Interviewer: The target is a bacterial phosphinothricin acetyltransferase: MEYFIREMEDKDWEDVLKIYKQGIESGISTFRKDLPDQKSWENSHLKICRFVLCNNDGTVVGWAALSPTSSRIDYCGVTEVSIYIDKAHQGKKLGEFLLNKVKEEAEKNGIWTLQSSIFQVNEASIKLHKKCGFREVGYREKISKDRNNIWQNTVLMEYRNKNIY

The starting minibinder is: QRDYRAIARRHGRLGLAYIRLEMIVGARQDAKASGADPAYVESLREEAEELARALSEHGFPEELLEPQREKLRQ

A model of the two together, with the target as the first chain:
């Protein structure tokens, strides 16, 4: 196998940040304009279901993590997924590989819903999520300005795990 | 080192809520240490206390909750 997935470790932060910067600079992956510091990132993502995607030599080429959507106990199993693949490794179905791993681990931990808020213009990400069983719930018209000061529509996509009721 | 997977699997959805509680408490500690707006720090305290109360009402172990409450008092 040319690639493998492992749990994210503190040592991965520089690689996670490098890949995150690519997504921010793309202008179609996030409203975020600046990179977070490590503590800010750690405080906004669940301590479980954190993965890095590695090539054969152990180089990190992607990452995924979950964020809570609410502090209400009723929504404790409803999360948002973030997934980023190094641009140099595009076109190899690695996002699908990584997102399916997140789905599997989320299920083992009782998380019943994964959500993703995706720029409508980010057709590749929407297609990836659909392929991984997410449904399009709806879109939000010009909900915020991106880093280029352009109002963006976002599409809410959601994977409801059928094994957790 | 805390095994968050074990907590989630052992306590079901209450374990997920506990992980969220720890995140809010940690965020408050970091915001306070960095000199963030006291109103924001207080909003995190209130959010964490409400979740801890809900966990207690659902029967989540008090021995796991009390260390988080201790941190909120600081």
């Amino acid at each position: 196998m040319e690639y493998f997935i492992r749990e994210m470790e503190d040592k991965d932060w520089e690689d996670v940040l490098k890949i995150y910067k690519q997504g921010i600079e793309s202008g179609i992956s996030t409203f975020r304009k600046d990179l977070p510091d490590q503590k800010s990132w750690e405080n906004s993502h669940l301590k479980i279901c954190r993965f890095v995607l590695c090539n054969n030599d152990g180089t990190v080429v992607g990452w995924a993590a979950l964020s809570p959507t609410s502090s209400r106990i009723d929504y404790c199993g409803v999360t948002e997924v973030s997934i980023y693949i190094d641009k140099a490794h595009q076109g190899k179905k690695l996002g699908e590989f990584l997102l399916n791993k997140v789905k599997e681990e989320a299920e083992k931990n009782g998380i019943w819903t994964l959500q993703s808020s995706i720029f409508q213009v980010n057709e590749a990400s929407i297609k990836l999520h659909k392929k991984c069983g997410f449904r399009e719930v709806g879109y939000r018209e010009k909900i915020s300005k991106d880093r280029n000061n352009i109002w963006q529509n976002t599409v809410l996509m959601e994977y409801r795990n059928k094994n957790i009721y | 080192q805390r095994d968050y997977r074990a907590i989630a699997r052992r306590h079901g959805r209450l374990g997920l809520a506990y992980i969220r509680l720890e995140m809010i408490v940690g965020a408050r500690q970091d915001a306070k240490a960095s000199g963030a707006d006291p109103a924001y720090v207080e909003s995190l305290r209130e959010e964490a206390e409400e979740l801890a109360r809900a966990l207690s009402e659902h029967g989540f172990p008090e021995e796991l909750l009390e260390p988080q409450r201790e941190k909120l008092r600081q």

All structures and binding outcomes here are computed predictions rather than measurements.

What does the binder mutant Y4D+D30L do?

Designer: Y4 rests against target K47, while D30 forms a salt bridge with target K39 and a hydrogen bond with N43. The pair is predicted to be harmless but no gain, so the parent sequence stays. D4 still meets target K47 and L30 lies against K39 and S40, suggesting that D30's polar bonds are replaceable.

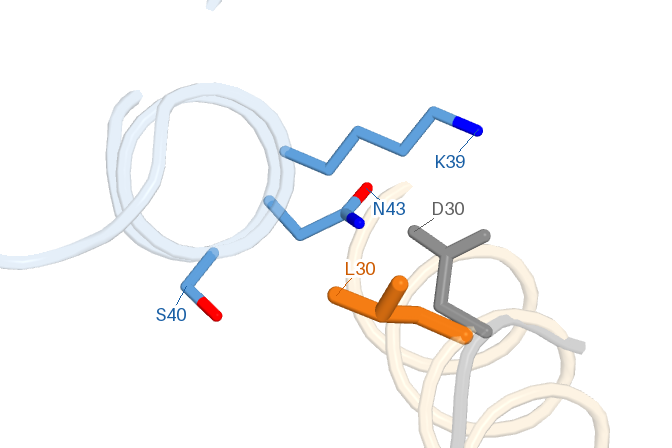
D30L beside target K39, S40 and N43, with the old side chain gray, the new one orange and target residues blue. Each close-up shows one of several predicted models, with close polar atoms joined by dashes; the text goes by what most predictions agree on, which may be fewer bonds.

Interviewer: What about Y4E+R5I?

Designer: Y4 touches target K47, and R5 forms salt bridges with target E7 and E105. The modelled interaction gets weaker. E4 has no stable partner, I5 meets target K47, and binder R9 also loses its bridge to target E105. Lost charge pairing may contribute.

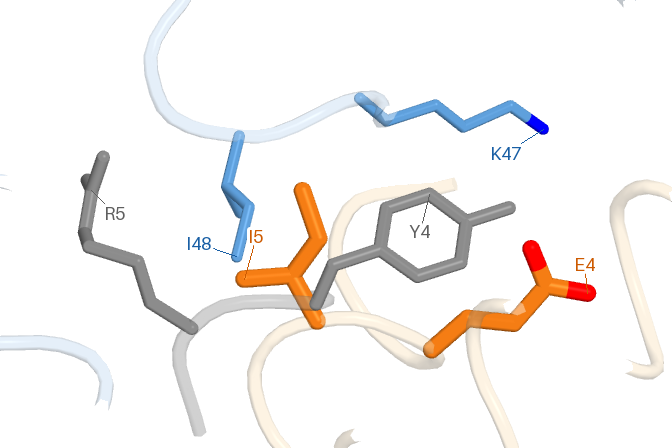
R5I and Y4E near target K47 and I48, with the old binder laid onto the new pose.

Interviewer: And R5A+R13W?

Designer: R5 pairs with those target glutamates, and R13 lies against target C76. This mutant is expected to hurt. W13 reaches target I73, C76 and W112, but that apparently cannot offset the salt bridges lost from binder R5 and R9.

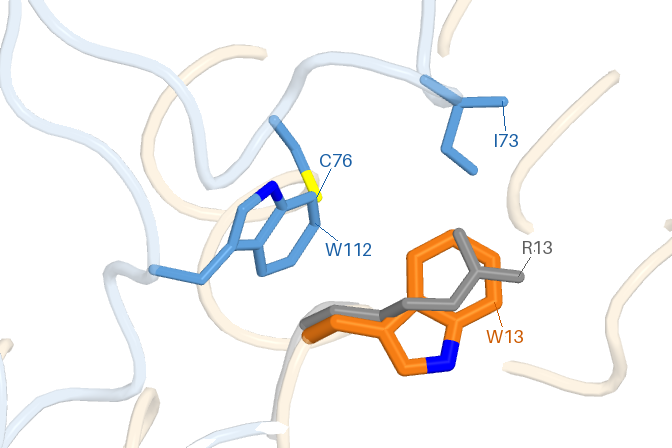
R13W with target I73, C76 and W112.

Interviewer: How does M23Y+I24M fare?

Designer: In the binder's second helix, M23 nestles against target S44, H45, L46 and P68, while I24 grazes S71. The calculation strongly disfavors the pair. Y23 trades target L46 for N43, M24 meets S71, and binder D30 loses its polar bonds. The bulky ring may fit poorly against this loop.

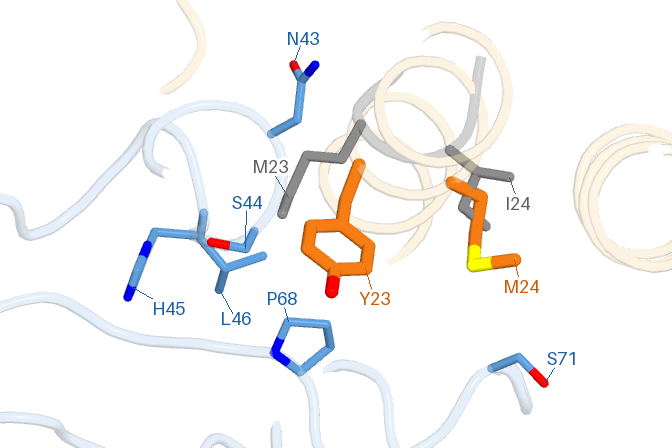
M23Y and I24M with target N43, S44, H45, L46, P68 and S71.

Interviewer: What happens with A6E+S43A+H58R?

Designer: Of these, only H58 steadily touches the target, at I73. The modelled interaction is essentially unchanged, and the parent sequence stays. R58 keeps that contact, probably through its hydrocarbon stem, and the other positions remain uninvolved.

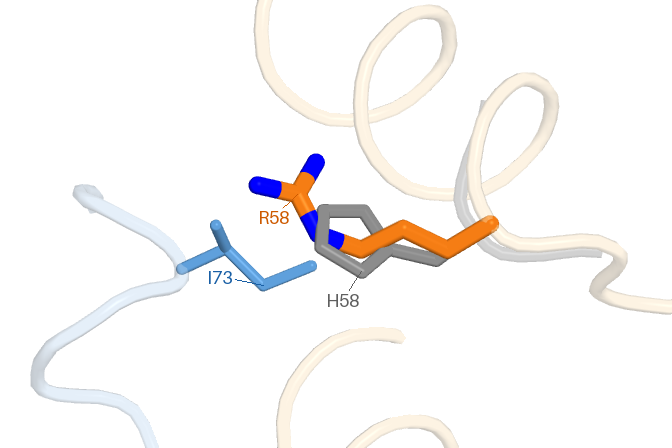
H58R beside target I73.

Interviewer: And I19V+G26S?

Designer: I19 sits against target I48, and G26 skims target N43. The swaps are predicted to be harmful. S26 stays marginal, while V19 only brushes target L46 and K47. Valine may be too short to reach I48.

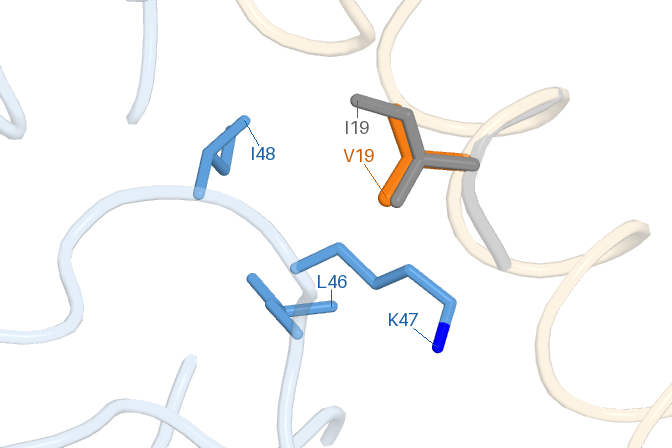
I19V with target L46, K47 and I48.

Interviewer: What does R9P+L14M do?

Designer: R9 pairs with target E105 and hydrogen-bonds to the backbone of K108; L14 hardly reaches target I73. The modelled interaction weakens. M14 now contacts I73, but P9 merely grazes target N109. Proline removes arginine's bonds and may also distort the first helix.

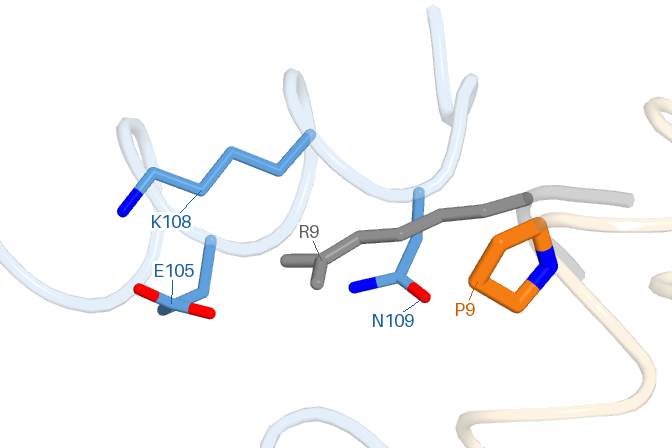
R9P near target E105, K108 and N109.

Interviewer: How about L16E+I24F+A54L?

Designer: L16 lies against target C76 and I111, I24 brushes S71, and A54 touches I73. This is expected to hurt badly, and no reliable bound arrangement emerges. Putting a charge into leucine's nonpolar site is a plausible cause, though the two enlarged side chains could contribute.

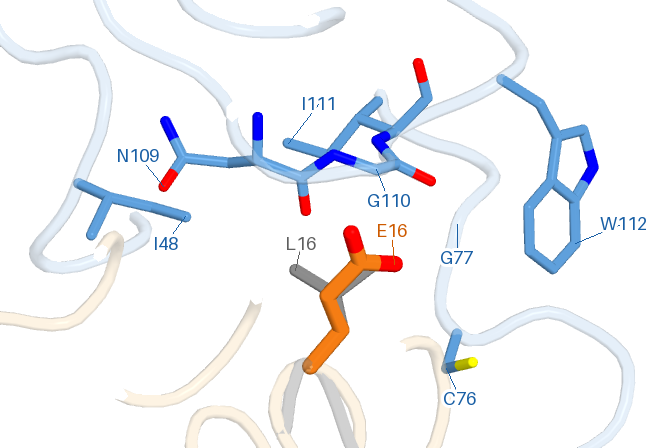
L16E near target C76, I111 and W112, with the mutant laid onto the earlier design's pose.

Interviewer: And R9F+L14Q+L51Y?

Designer: R9 engages target E105 and K108, while L51 and, faintly, L14 touch target I73. The modelled interaction gets much weaker. F9 barely reaches target K108, and Q14 has no stable contact. Y51 bonds to the target's S71 backbone, but binder A54 and L55 leave I73. Tyrosine may displace the third helix, compounding the loss of arginine.

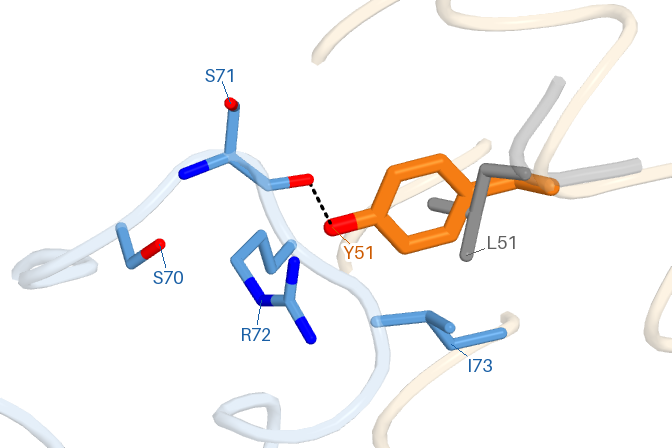
L51Y with target S70, S71, R72 and I73.

Interviewer: What comes of R9E+L16T?

Designer: R9 bridges to target E105, and L16 covers target C76 and I111. The mutant is predicted to be very harmful, with no dependable placement on the target. Glutamate could repel E105, and threonine may be too small and polar to replace leucine.

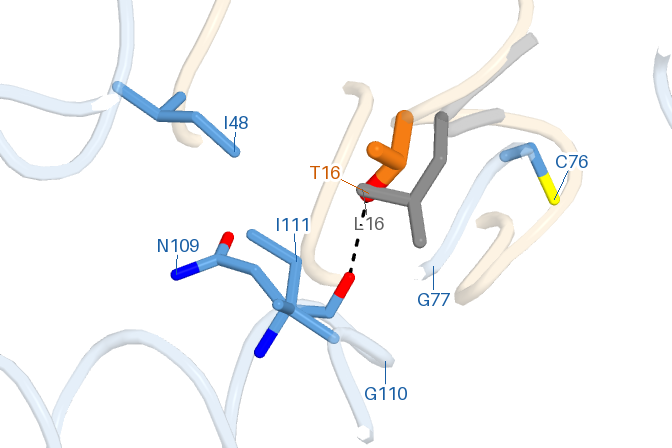
L16T near target I48, C76 and I111.

Interviewer: And R5D+I19S?

Designer: R5 pairs with target E7 and E105, and I19 contacts target I48. This is heavily disfavored by the calculation. The pose is too uncertain to read, but charge repulsion and a lost hydrophobic contact are reasonable guesses.

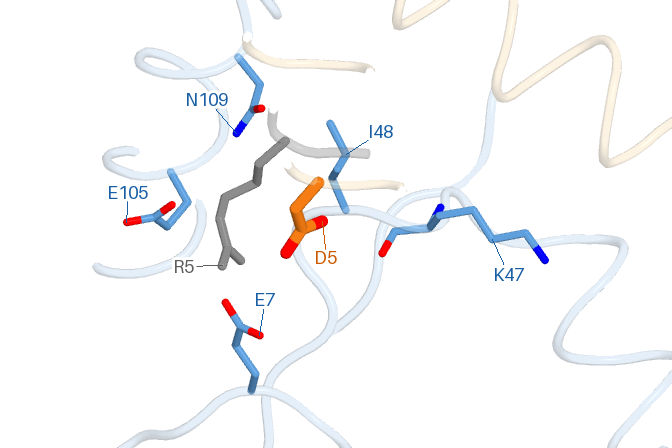
R5D near target E7, K47 and E105.

Interviewer: What about R5K+A8V?

Designer: R5 has those same salt bridges, and A8 touches target N109. The modelled interaction gets stronger, making this the parent sequence. K5 keeps the bridge to target E7 and V8 stays on N109, while both bridges to E105 disappear. Valine might fill the space better, but the contacts don't clearly explain the gain.

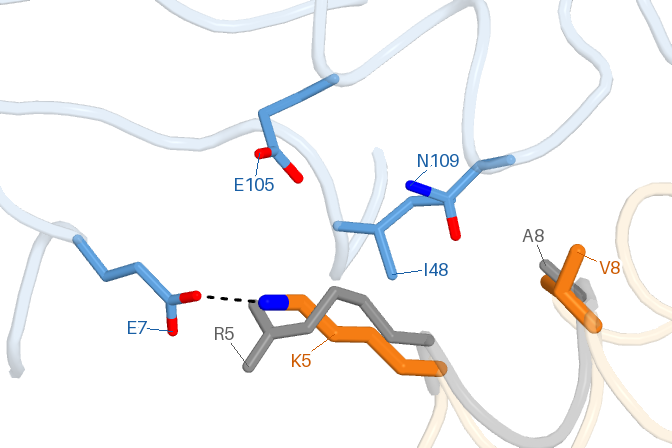
R5K and A8V with target E7, I48, E105 and N109.

Interviewer: How does M23N+H58R fare?

Designer: M23 rests on target S44, H45, L46 and P68, and H58 on target I73. The pair is predicted to be helpful and joins the parent sequence. N23 hydrogen-bonds to the target backbone at N43 and H45, binder G26's backbone bonds to N43, and R58 stays on I73. Since H58R appeared in a neutral mutant earlier, asparagine's compact amide is the likelier contributor.

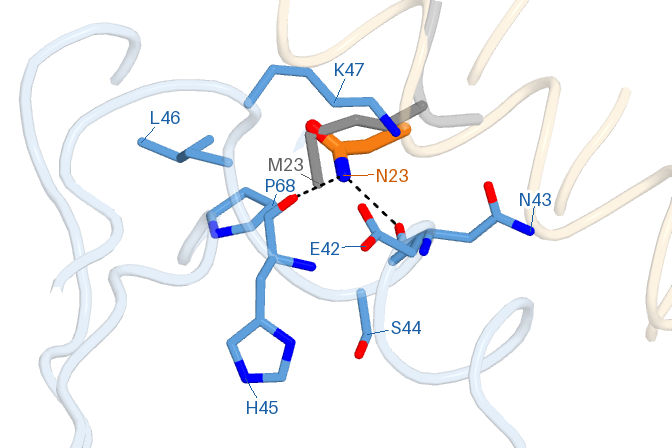
M23N with target N43, S44, H45, L46 and P68.

Interviewer: And I19A+D30T?

Designer: I19 now spans target L46, K47 and I48; D30 touches target K39, close to the like-charged D37. The modelled interaction becomes far weaker. T30 gains a hydrogen bond to target N43, but A19 has no lasting contact, probably leaving a gap against the loop.

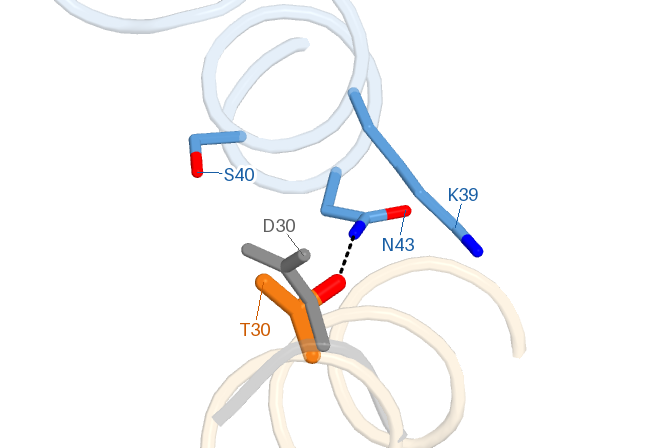
D30T beside target K39, S40 and N43.

Interviewer: What does V8A+E22D+L55I do?

Designer: V8 touches target N109, L55 touches target I73, and E22 has no regular partner. The calculation is indifferent, so the parent sequence stays. A8 and I55 keep those contacts and D22 bridges to target K47, while binder I19 loses K47 and A54 loses I73. Gains and losses may cancel.

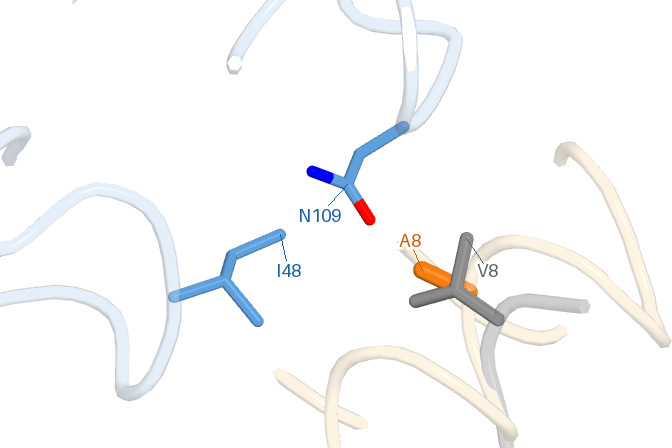
V8A with target I48 and N109.

Interviewer: How about R20M+S34K+L64Y?

Designer: R20 touches target P68 and C76 and hydrogen-bonds to the backbone of S70, Y75, C76 and V78. Binder S34 and L64 have no stable contacts. This mutant is favored by the calculation and becomes the parent sequence. M20 fits against target P68, S71 and C76, K34 forms a salt bridge with target D37, and Y64 stays uninvolved. Nonpolar packing, the new charge pair or both may outweigh the lost hydrogen bonds.

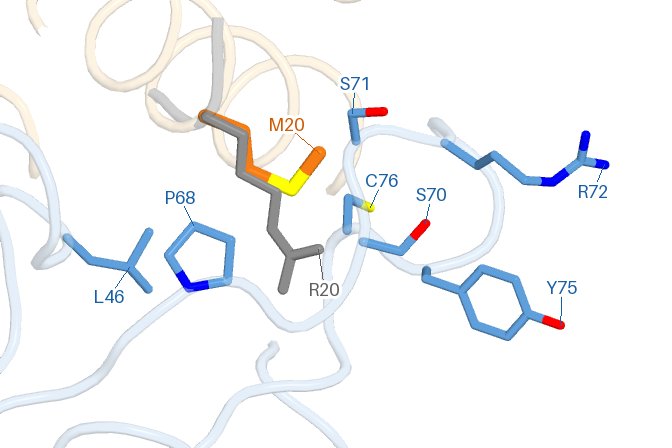
R20M with target P68, S70, S71, Y75 and C76.

Interviewer: And I19W+D30E?

Designer: I19 covers target L46, K47 and I48, and D30 lies against target K39. These swaps are expected to hurt greatly. W19 retains only I48, suggesting that the ring fits poorly. E30 touches target S40 and bonds to N43, but remains near the negative D37.

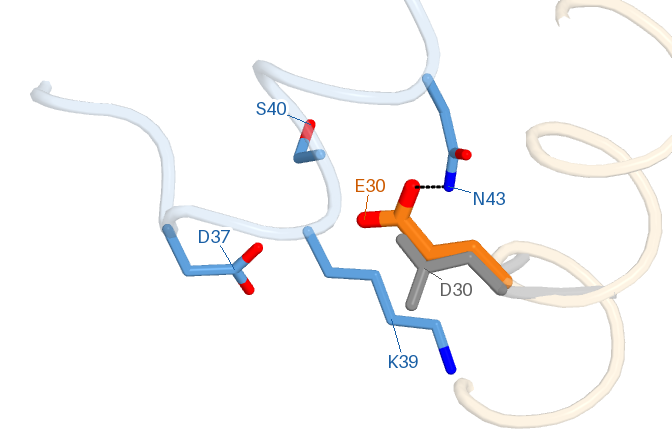
D30E near target D37, K39, S40 and N43.

Interviewer: What happens with K5V+I24N?

Designer: K5 bridges to target E7, and I24 rests on target S71. The modelled interaction holds about level, and the parent sequence is kept. V5 only skims target I48 and N109, and N24 barely meets S71, so neither original contact seems essential here.

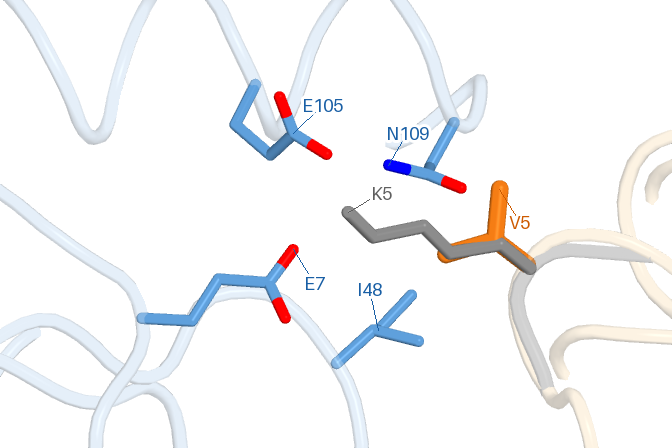
K5V with target E7, I48, E105 and N109.

Interviewer: And R10K+I19L+D30N?

Designer: R10 lacks a steady partner, I19 spans target L46 through I48, and D30 touches target K39. The mutant is predicted to be harmless, without displacing the parent sequence. K10 stays uninvolved, and N30 keeps target K39 while bonding to S40. L19 preserves isoleucine's contacts, probably because it is similarly sized and hydrophobic.

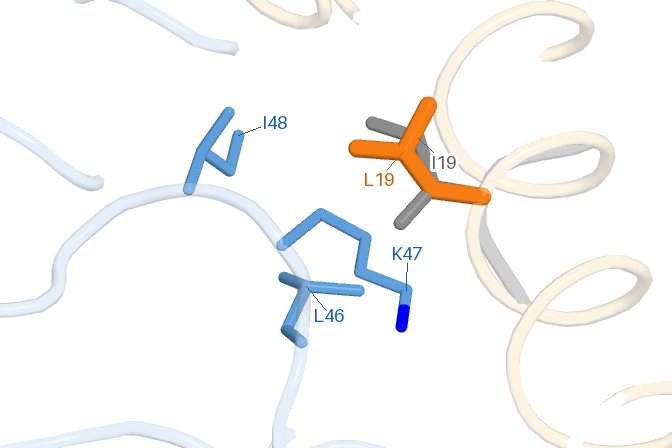
I19L with target L46, K47 and I48.

Interviewer: Which design comes out best overall?

Designer: The one carrying R5K+A8V+R20M+M23N+S34K+H58R. Its interface is confidently predicted, and its modelled interaction is far stronger than the starting design's.

Its sequence is: QRDYKAIVRRHGRLGLAYIMLENIVGARQDAKAKGADPAYVESLREEAEELARALSERGFPEEYLEPQREKLRQ

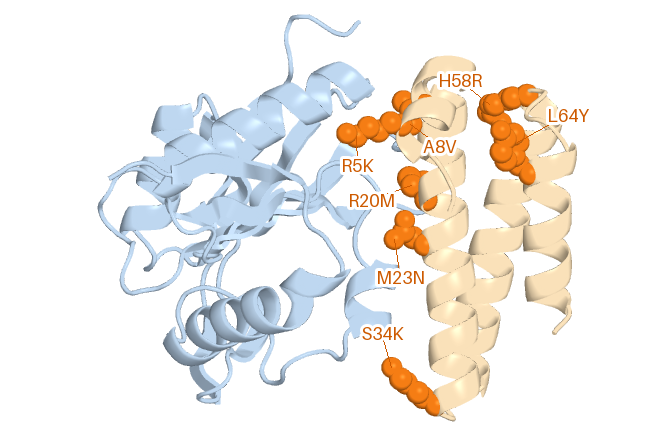
The whole final complex, with the target pale blue, the binder pale orange and side chains that differ from the start as orange spheres.

Interviewer: What does this target want from a binder?

Designer: The swaps come in groups, so individual preferences are inferences. The predictions favor a second helix that carries most of the interface with medium-sized hydrophobic side chains: leucine at 16 against target C76 and I111, isoleucine or leucine at 19 against L46 through I48, and methionine at 20 against P68, S71 and C76. Further along that helix, they favor asparagine at 23 to bond with the target backbone, and lysine at 34 to pair with target D37.

In the third helix, binder L51, A54, L55 and R58 gather around target I73, joined by A17 from the second. In the first, binder K5 meets target E7 and V8 meets N109, though valine at 5 and alanine at 8 each appear in neutral mutants.

The predictions disfavor mutants that make binder position 16 polar or charged, shrink or greatly enlarge 19, put tyrosine at 23 or 51, or bring acidic side chains to 5 or 9 near the target's glutamates. Every mutant replacing binder R9 is also disfavored, so keeping it is the cautious choice, even though it has no steady contact in the final model.